Engineer: Where oily side chains lie among charged ones, a binder must bury the former without stranding the latter away from water. That is the problem on bacterial ferrous iron transport protein A.

The target is: MSNSSNSNPPVPLDTLPLGSKCRIEFFAEETESLIRLMEMGLIPGSVAVIERTAPLNSPFSLRLTGTTLAVRRDDASKVMVTLLDS

The starting nanobody is: QVQLVESGGGLVQAGGSLRLSCAASGSISSLSSMGWYRQAPGKERELVAAIGIVTGATYYADSVKGRFTISRDNAKNTVYLQMNSLKPEDTAVYYCAALSIGTFRWYWGQGTQVTVSS

This is the structural model for those sequences.
């Protein structure tokens, strides 16, 4: 457990660049689309890699173990993650 | 089902401190995160601070960094929000929230009013 590093606070998923590896920590809001993503495996504790980012209004592509999910930018801003050092 | 019970809100002068508590009960083994949100009249609800139950990671909104501290008592399944150096703009209803990965649902407390007078 890191005990004092500001370099590791959770950040919104949509602030991370292509290729980032991150761990899902929590969701800032509840939406129906986020609930569906959780059912498909986008849950706290999961590790994901950002495979594709896109201009405004385009979905993010996240790779999890065994699946790839498209996440709208509006939803990505509500997914709080910790950046991992691969 | 998860129940969240907030306590600790109230009226305080600017510069003062309050400590909010949120006790979780029920089917709590599946909780992945807990946090505090606030909503002032006429404004959208905003995340203030959160803590990951599994990882212990903490988050703070920029407006409260350095003044508010979230912590968790693992033995009691209770999270706290220590609010120092309170300002009138911190006035809001503060809600405790928790995410369960067992039900894929958010659970919310009833809210507690925090009022900071100038």
């Amino acid at each position: 457990m890191s005990n004092s590093s500001n370099s590791n606070p959770p950040v919104p998923l949509d602030t991370l660049p292509l290729g980032s590896k991150c761990r899902i920590e929590f969701f800032a809001e509840e939406t129906e689309s986020l609930i569906r993503l959780m059912e498909m495996g986008l849950i706290p504790g999961s590790v994901a890699v950002i495979e594709r980012t896109a201009p405004l209004n385009s979905p993010f592509s996240l790779r999890l173990t065994g699946t790839t999910l498209a996440v709208r930018r509006d939803d990505a801003s509500k997914v709080m993650v910790t950046l991992l050092d691969s | 089902q998860v129940q969240l019970v907030e306590s600790g809100g109230g009226l305080v002068q600017a510069g003062g401190s309050l400590r909010l508590s949120c006790a979780a009960s029920g089917s709590i083994s599946s909780l992945s995160s807990m946090g505090w949100y606030r909503q002032a009249p006429g404004k959208e609800r905003e995340l203030v601070a959160a803590i990951g139950i599994v990882t212990g990671a903490t988050y703070y909104a920029d407006s409260v960094k350095g003044r508010f501290t979230i912590s968790r008592d693992n033995a009691k399944n209770t999270v706290y929000l220590q609010m120092n150096s309170l300002k009138p703009e911190d006035t809001a209803v503060y809600y405790c929230a928790a995410l369960s990965i067992g039900t894929f649902r958010w659970y919310w407390g009833q809210g507690t009013q925090v009022t900071v007078s100038s």

Analyst: All structures and outcomes here are computed, not measured. Numbering runs sequentially along each chain, with no antibody scheme. Mutations are always in the binder, and each mutant is made from, and compared with, the working design, the best so far.

Engineer: Does Thr58Trp, in CDR2, weaken binding? The starting pose is too uncertain to assign the threonine any contacts.

Analyst: No, predicted binding is stronger, and this becomes the working design. Trp58 lies against target Ser4, Ser5 and Asn6, with a backbone hydrogen bond to Asn6. Its broad ring probably gives that loop a surface to rest on.

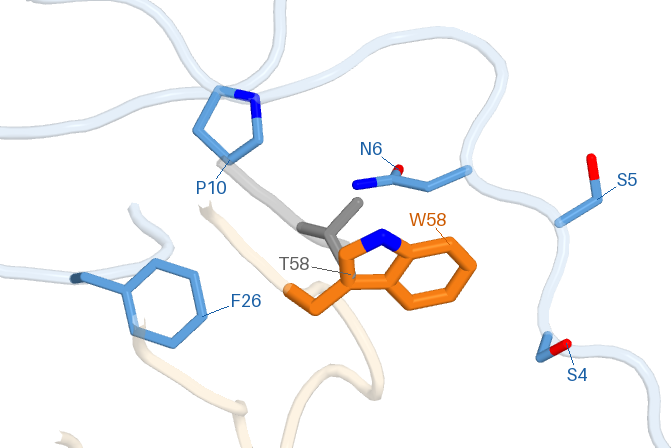
Thr58Trp near target Ser4, Ser5 and Asn6, with the old side chain gray, the new orange and target residues blue. Throughout, dashed lines are the polar contacts of just the one model drawn; the discussion ignores those that don't recur across predictions.

Engineer: What follows from Trp58Tyr with Tyr59Gly? Trp58 holds that loop, while Tyr59 meets target Phe26 and Met80.

Analyst: Predicted binding is about unchanged, so neither is kept. Tyr58 only grazes target Asn3, Pro9, Pro10 and Phe26, and Gly59 grazes the last two. The contacts don't explain why this costs so little.

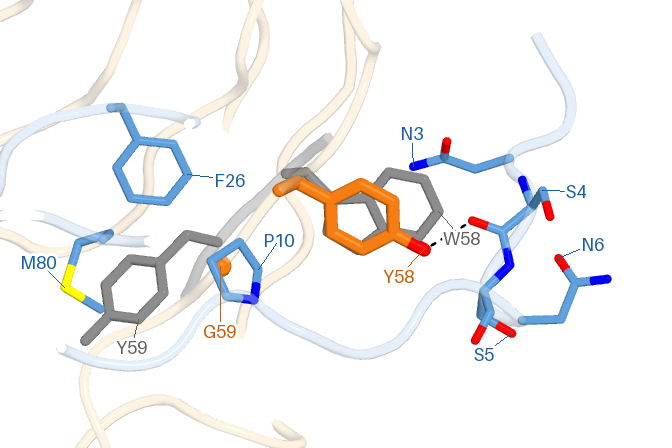
Trp58Tyr and Tyr59Gly near target Asn6, Pro10, Phe26 and Met80.

Engineer: Good or bad: Thr55Arg with Trp58Tyr? Thr55 hydrogen-bonds to target Glu25, and Trp58 to target Asn6.

Analyst: Bad, by prediction. No reliable pose emerges. Arginine might seem suited to glutamate, but may be too long to replace threonine's close contact.

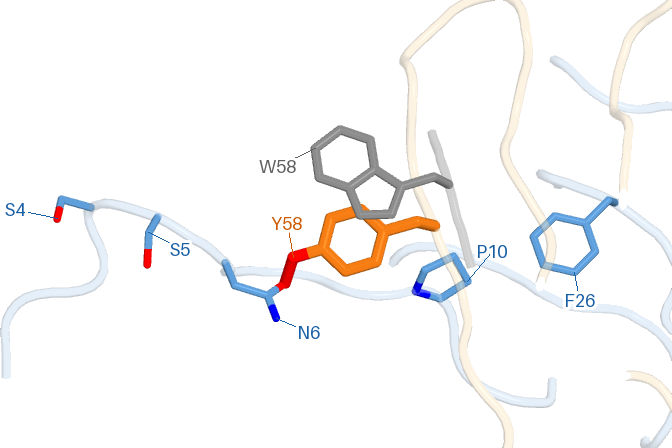
Trp58Tyr near target Ser4, Ser5 and Asn6.

Engineer: Is Ile51Leu with Gly52Glu a gain or a loss? Neither original residue touches the target consistently.

Analyst: A predicted loss, with no settled pose. Glutamate may crowd CDR2 or repel the target's acidic residues.

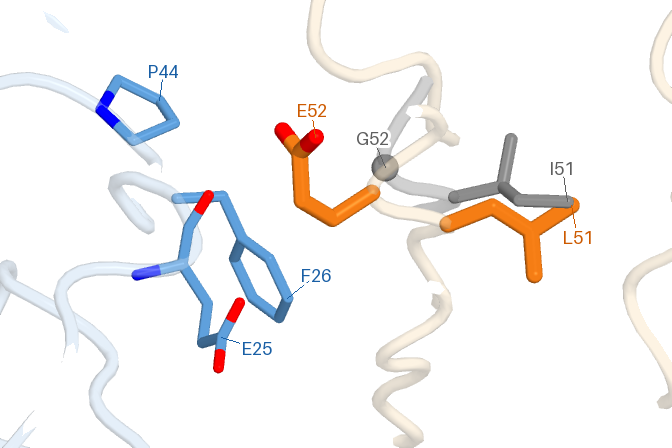
Ile51Leu and Gly52Glu near target Glu25, Phe26 and Pro44.

Engineer: Val54 has no steady partner, and Phe104 in CDR3 rests on target Met38 and Glu39. Does Val54Leu with Phe104Tyr bind more tightly or more loosely?

Analyst: About equally in the prediction, so the working design stands. Leu54 brushes target Pro44, and Tyr104 adds target Ile43 to the existing contacts, apparently to little effect.

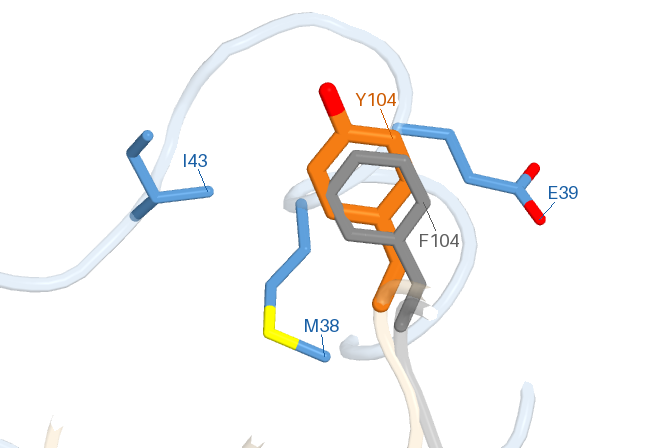
Phe104Tyr near target Met38, Glu39 and Ile43.

Engineer: Does Trp58Thr with Phe104Arg retain less affinity? It replaces the rings against target Ser4 to Asn6, and Met38 and Glu39.

Analyst: Yes, less is predicted, and the pose is uncertain. Undoing the helpful tryptophan probably contributes, which leaves arginine's role unclear.

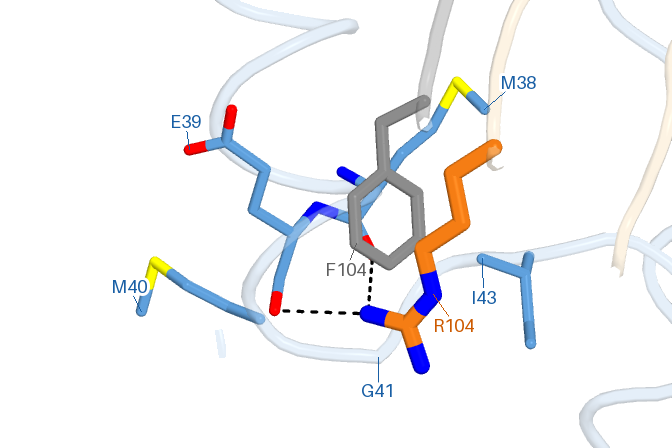
Phe104Arg near target Met38, Glu39 and Ile43.

Engineer: Ser32 in CDR1 touches target Pro44, and Tyr59 touches target Phe26 and Met80. Is Ser32Pro with Tyr59Phe weaker?

Analyst: Yes, it is modelled as weaker, without a dependable pose. Proline may distort CDR1, though the two effects cannot be separated.

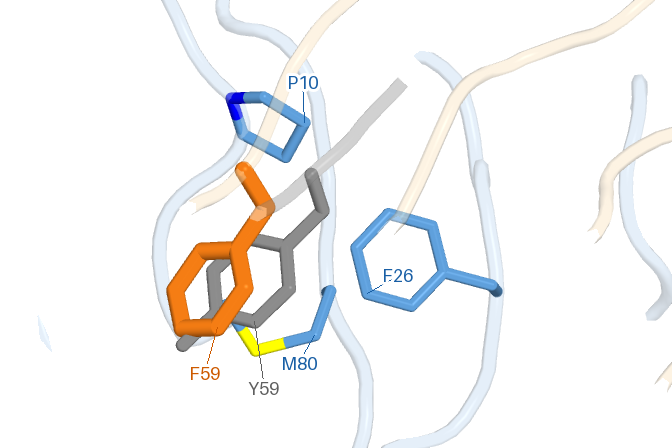
Tyr59Phe near target Pro10, Phe26 and Met80.

Engineer: At those same contacts, what does Ser32Ala with Tyr59Trp do?

Analyst: Predicted binding strengthens, and both are kept. Ala32 stays on target Pro44, while Trp59 reaches target Pro10 as well as Phe26 and Met80. The wider ring may cover that nonpolar patch better, and alanine may also suit its nonpolar partner.

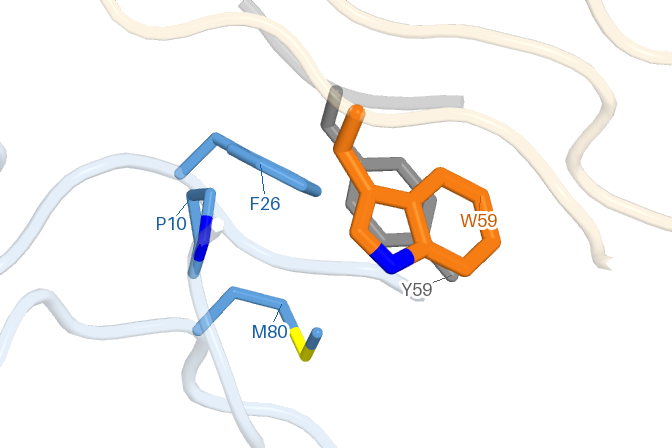
Tyr59Trp near target Pro10, Phe26 and Met80.

Engineer: Ser33 skims target Glu25 and Phe26, while Thr55 lies against target Arg23 and Glu25. Good or bad: Ser33Gly with Thr55Ser?

Analyst: Bad for computed binding. Gly33 has no steady contact, and Ser55 keeps the hydrogen bond to Glu25 but loses the packing. Binder Ala57 gains target Pro10, apparently too little to offset the trimmed side chains.

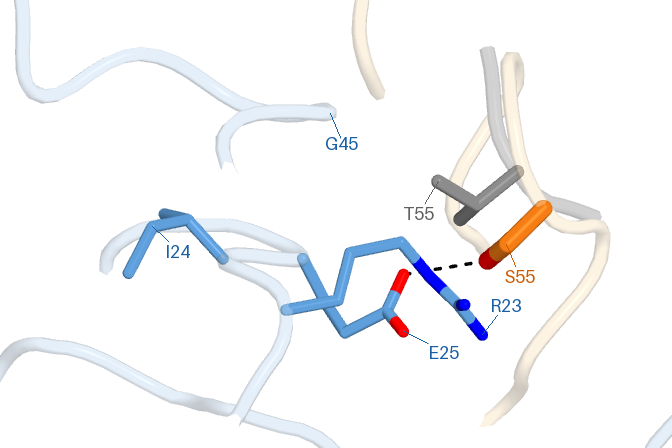
Thr55Ser near target Arg23 and Glu25.

Engineer: Gain or loss for Trp58Thr with Trp59Tyr? Trp58 contacts target Asn6, and Trp59 spans target Pro10, Phe26 and Met80.

Analyst: A large predicted loss. Thr58 gives up Asn6 and merely brushes Pro10, Tyr59 keeps only Phe26 and Met80, and binder Trp108 loses its hydrogen bond to target Glu30. Shrinking both residues may loosen the wider interface.

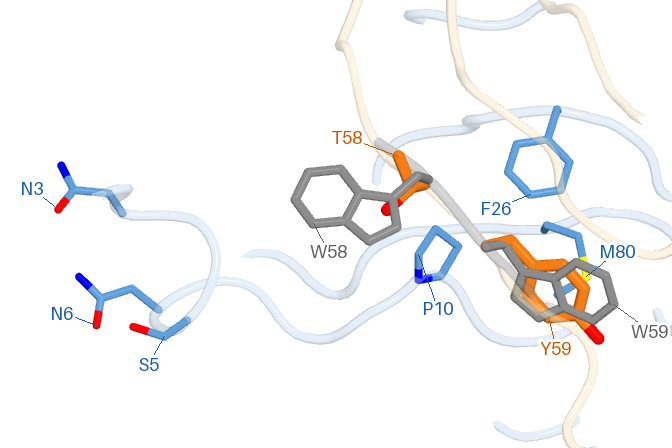
Trp58Thr and Trp59Tyr near target Asn6, Pro10, Phe26 and Met80.

Engineer: In CDR3, Leu99 touches target Phe27, Met38 and Pro44, and Ile101 touches target Ile43. Is Leu99Phe with Ile101Ala tighter or looser?

Analyst: Far looser, as modelled, with no clear pose. Phenylalanine may overfill its space, while alanine may fall short of Ile43.

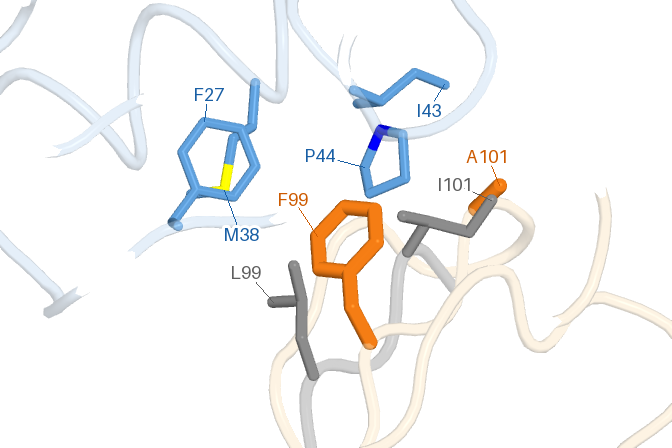
Leu99Phe and Ile101Ala near target Phe27, Met38, Ile43 and Pro44.

Engineer: Does Gly56Pro with Trp106Phe retain less affinity? Gly56 lacks a steady contact, and Trp106 in CDR3 sits against target Phe27 and Glu30.

Analyst: No, more is predicted, and both join the working design. Pro56 grazes target Arg23 and Phe106 adds target Glu29, although binder Thr55 loses its packing against Glu25. Proline may stiffen CDR2, or the smaller ring may fit better.

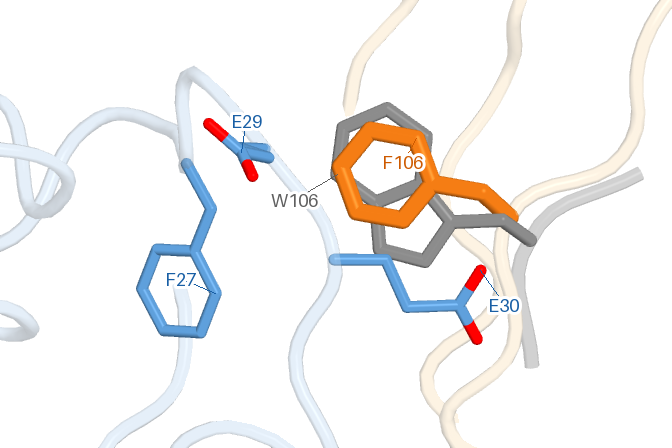
Trp106Phe near target Phe27, Glu29 and Glu30.

Engineer: Leu99 now meets target Met38 and Pro44, and Phe104 meets target Met38 and Glu39. Does Leu99Val with Phe104Ile weaken binding?

Analyst: It is predicted to strengthen it, so both carry forward. Val99 keeps Pro44, and Ile104 keeps both partners. The backbone hydrogen bond from binder Tyr37 moves from target Ala28 to Phe27. Binder Ser33 and Thr55 gain packing with target Phe26 and Arg23 respectively, while binder Leu47 leaves Phe26 and Phe106 leaves Glu29. The smaller side chains seem to let the nanobody reseat.

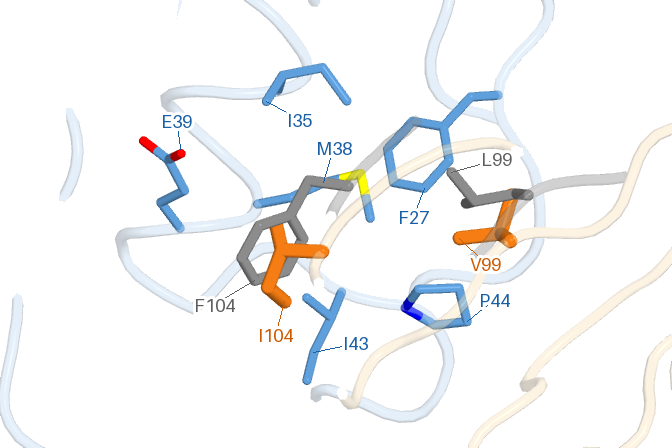
Leu99Val and Phe104Ile near target Met38, Glu39 and Pro44.

Engineer: What comes of Ala50Val with Trp59Leu? Both original CDR2 residues touch target Phe26, and Trp59 also covers Pro10 and Met80.

Analyst: Predicted binding becomes far weaker, and the pose is unresolved. Valine may crowd Phe26, and leucine may fit the patch poorly.

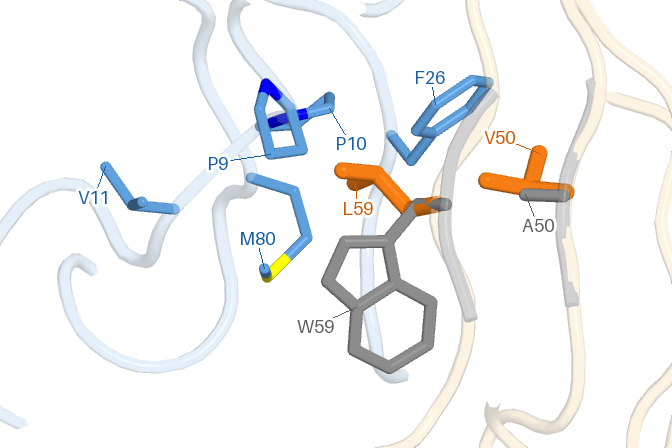
Ala50Val and Trp59Leu, laid onto the earlier design's pose, near target Pro10, Phe26 and Met80.

Engineer: Good or bad: Ala50Leu with Thr55Pro? Ala50 meets target Phe26, and Thr55 meets target Arg23 and Glu25.

Analyst: Very bad in the prediction, with no trustworthy pose. Proline lacks a hydroxyl to offer Glu25, and leucine may be too bulky beside Phe26.

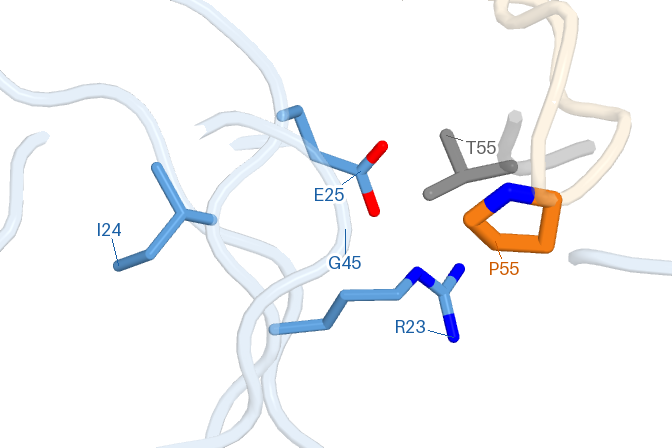
Thr55Pro near target Arg23 and Glu25.

Engineer: Ala57 rests on target Glu25 and Phe26, and Trp59 on target Pro10, Phe26 and Met80. Is Ala57Lys with Trp59Ile a gain or a loss?

Analyst: A large computed loss, leaving no convincing pose. Lysine may not fit despite the nearby acid, and branched isoleucine may sit badly where a flat ring lay.

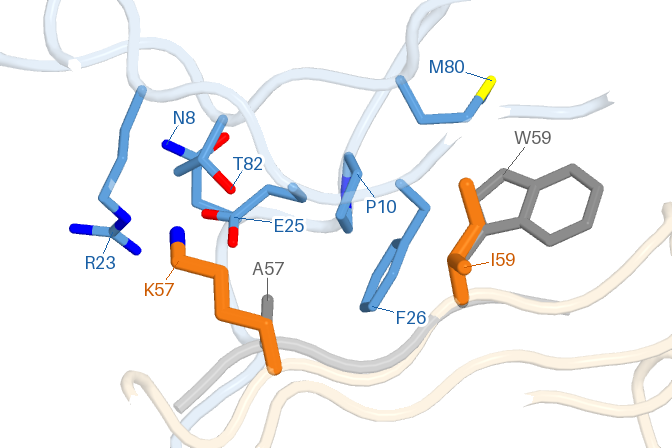
Ala57Lys and Trp59Ile, laid onto the earlier design's pose, near target Pro10, Glu25, Phe26 and Met80.

Engineer: Val99 touches target Pro44, and Phe106 touches target Phe27, Glu30 and Ile35. Is Val99Ile with Phe106Ile tighter or looser?

Analyst: Far looser, by prediction. Ile99 adds Phe27, while Ile106 loses it and keeps the other two. An aliphatic contact may be a poor substitute for two rings meeting.

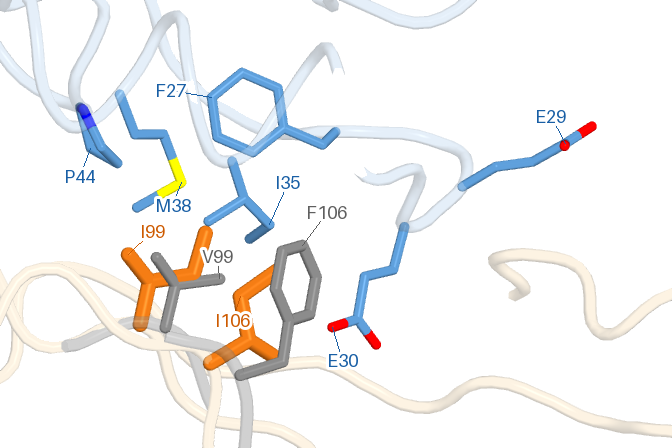
Val99Ile and Phe106Ile near target Phe27, Glu30, Ile35 and Pro44.

Engineer: Which design is best overall?

Analyst: The one carrying Ser32Ala, Gly56Pro, Thr58Trp, Tyr59Trp, Leu99Val, Phe104Ile and Trp106Phe. It is predicted to bind far better than the start, with a confidently modelled interface.

Its sequence is: QVQLVESGGGLVQAGGSLRLSCAASGSISSLASMGWYRQAPGKERELVAAIGIVTPAWWYADSVKGRFTISRDNAKNTVYLQMNSLKPEDTAVYYCAAVSIGTIRFYWGQGTQVTVSS

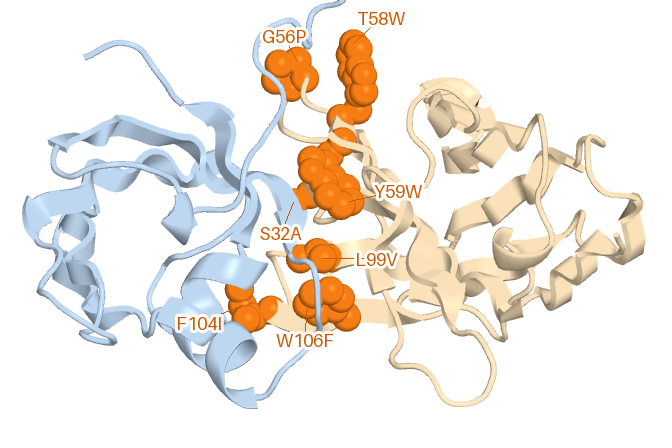
The whole final complex, with the target pale blue, the binder pale orange and side chains that differ from the start as orange spheres.

Engineer: What does this target want from a binder?

Analyst: In CDR2, the predictions favor tryptophan at 58 against target Ser4 to Asn6, the only mutation tried alone. They also favor tryptophan at 59 over target Pro10, Phe26 and Met80, threonine at 55 bonding to target Glu25, and proline at 56. Small alanines suit binder positions 50 and 57 beside target Phe26, as does one at 32 in CDR1 beside target Pro44.

In CDR3, they favor compact nonpolar residues: Val99 on target Pro44, Ile101 on target Ile43 and Ile104 on target Met38, plus a phenyl ring at 106 against target Phe27.

They disfavor extra bulk at binder positions 50 and 99, new charges at 52, 55, 57 or 104, proline at 32 or 55, and branched aliphatic residues at 59 or 106. Each of those warnings comes from paired mutations, so the blame for any one remains uncertain.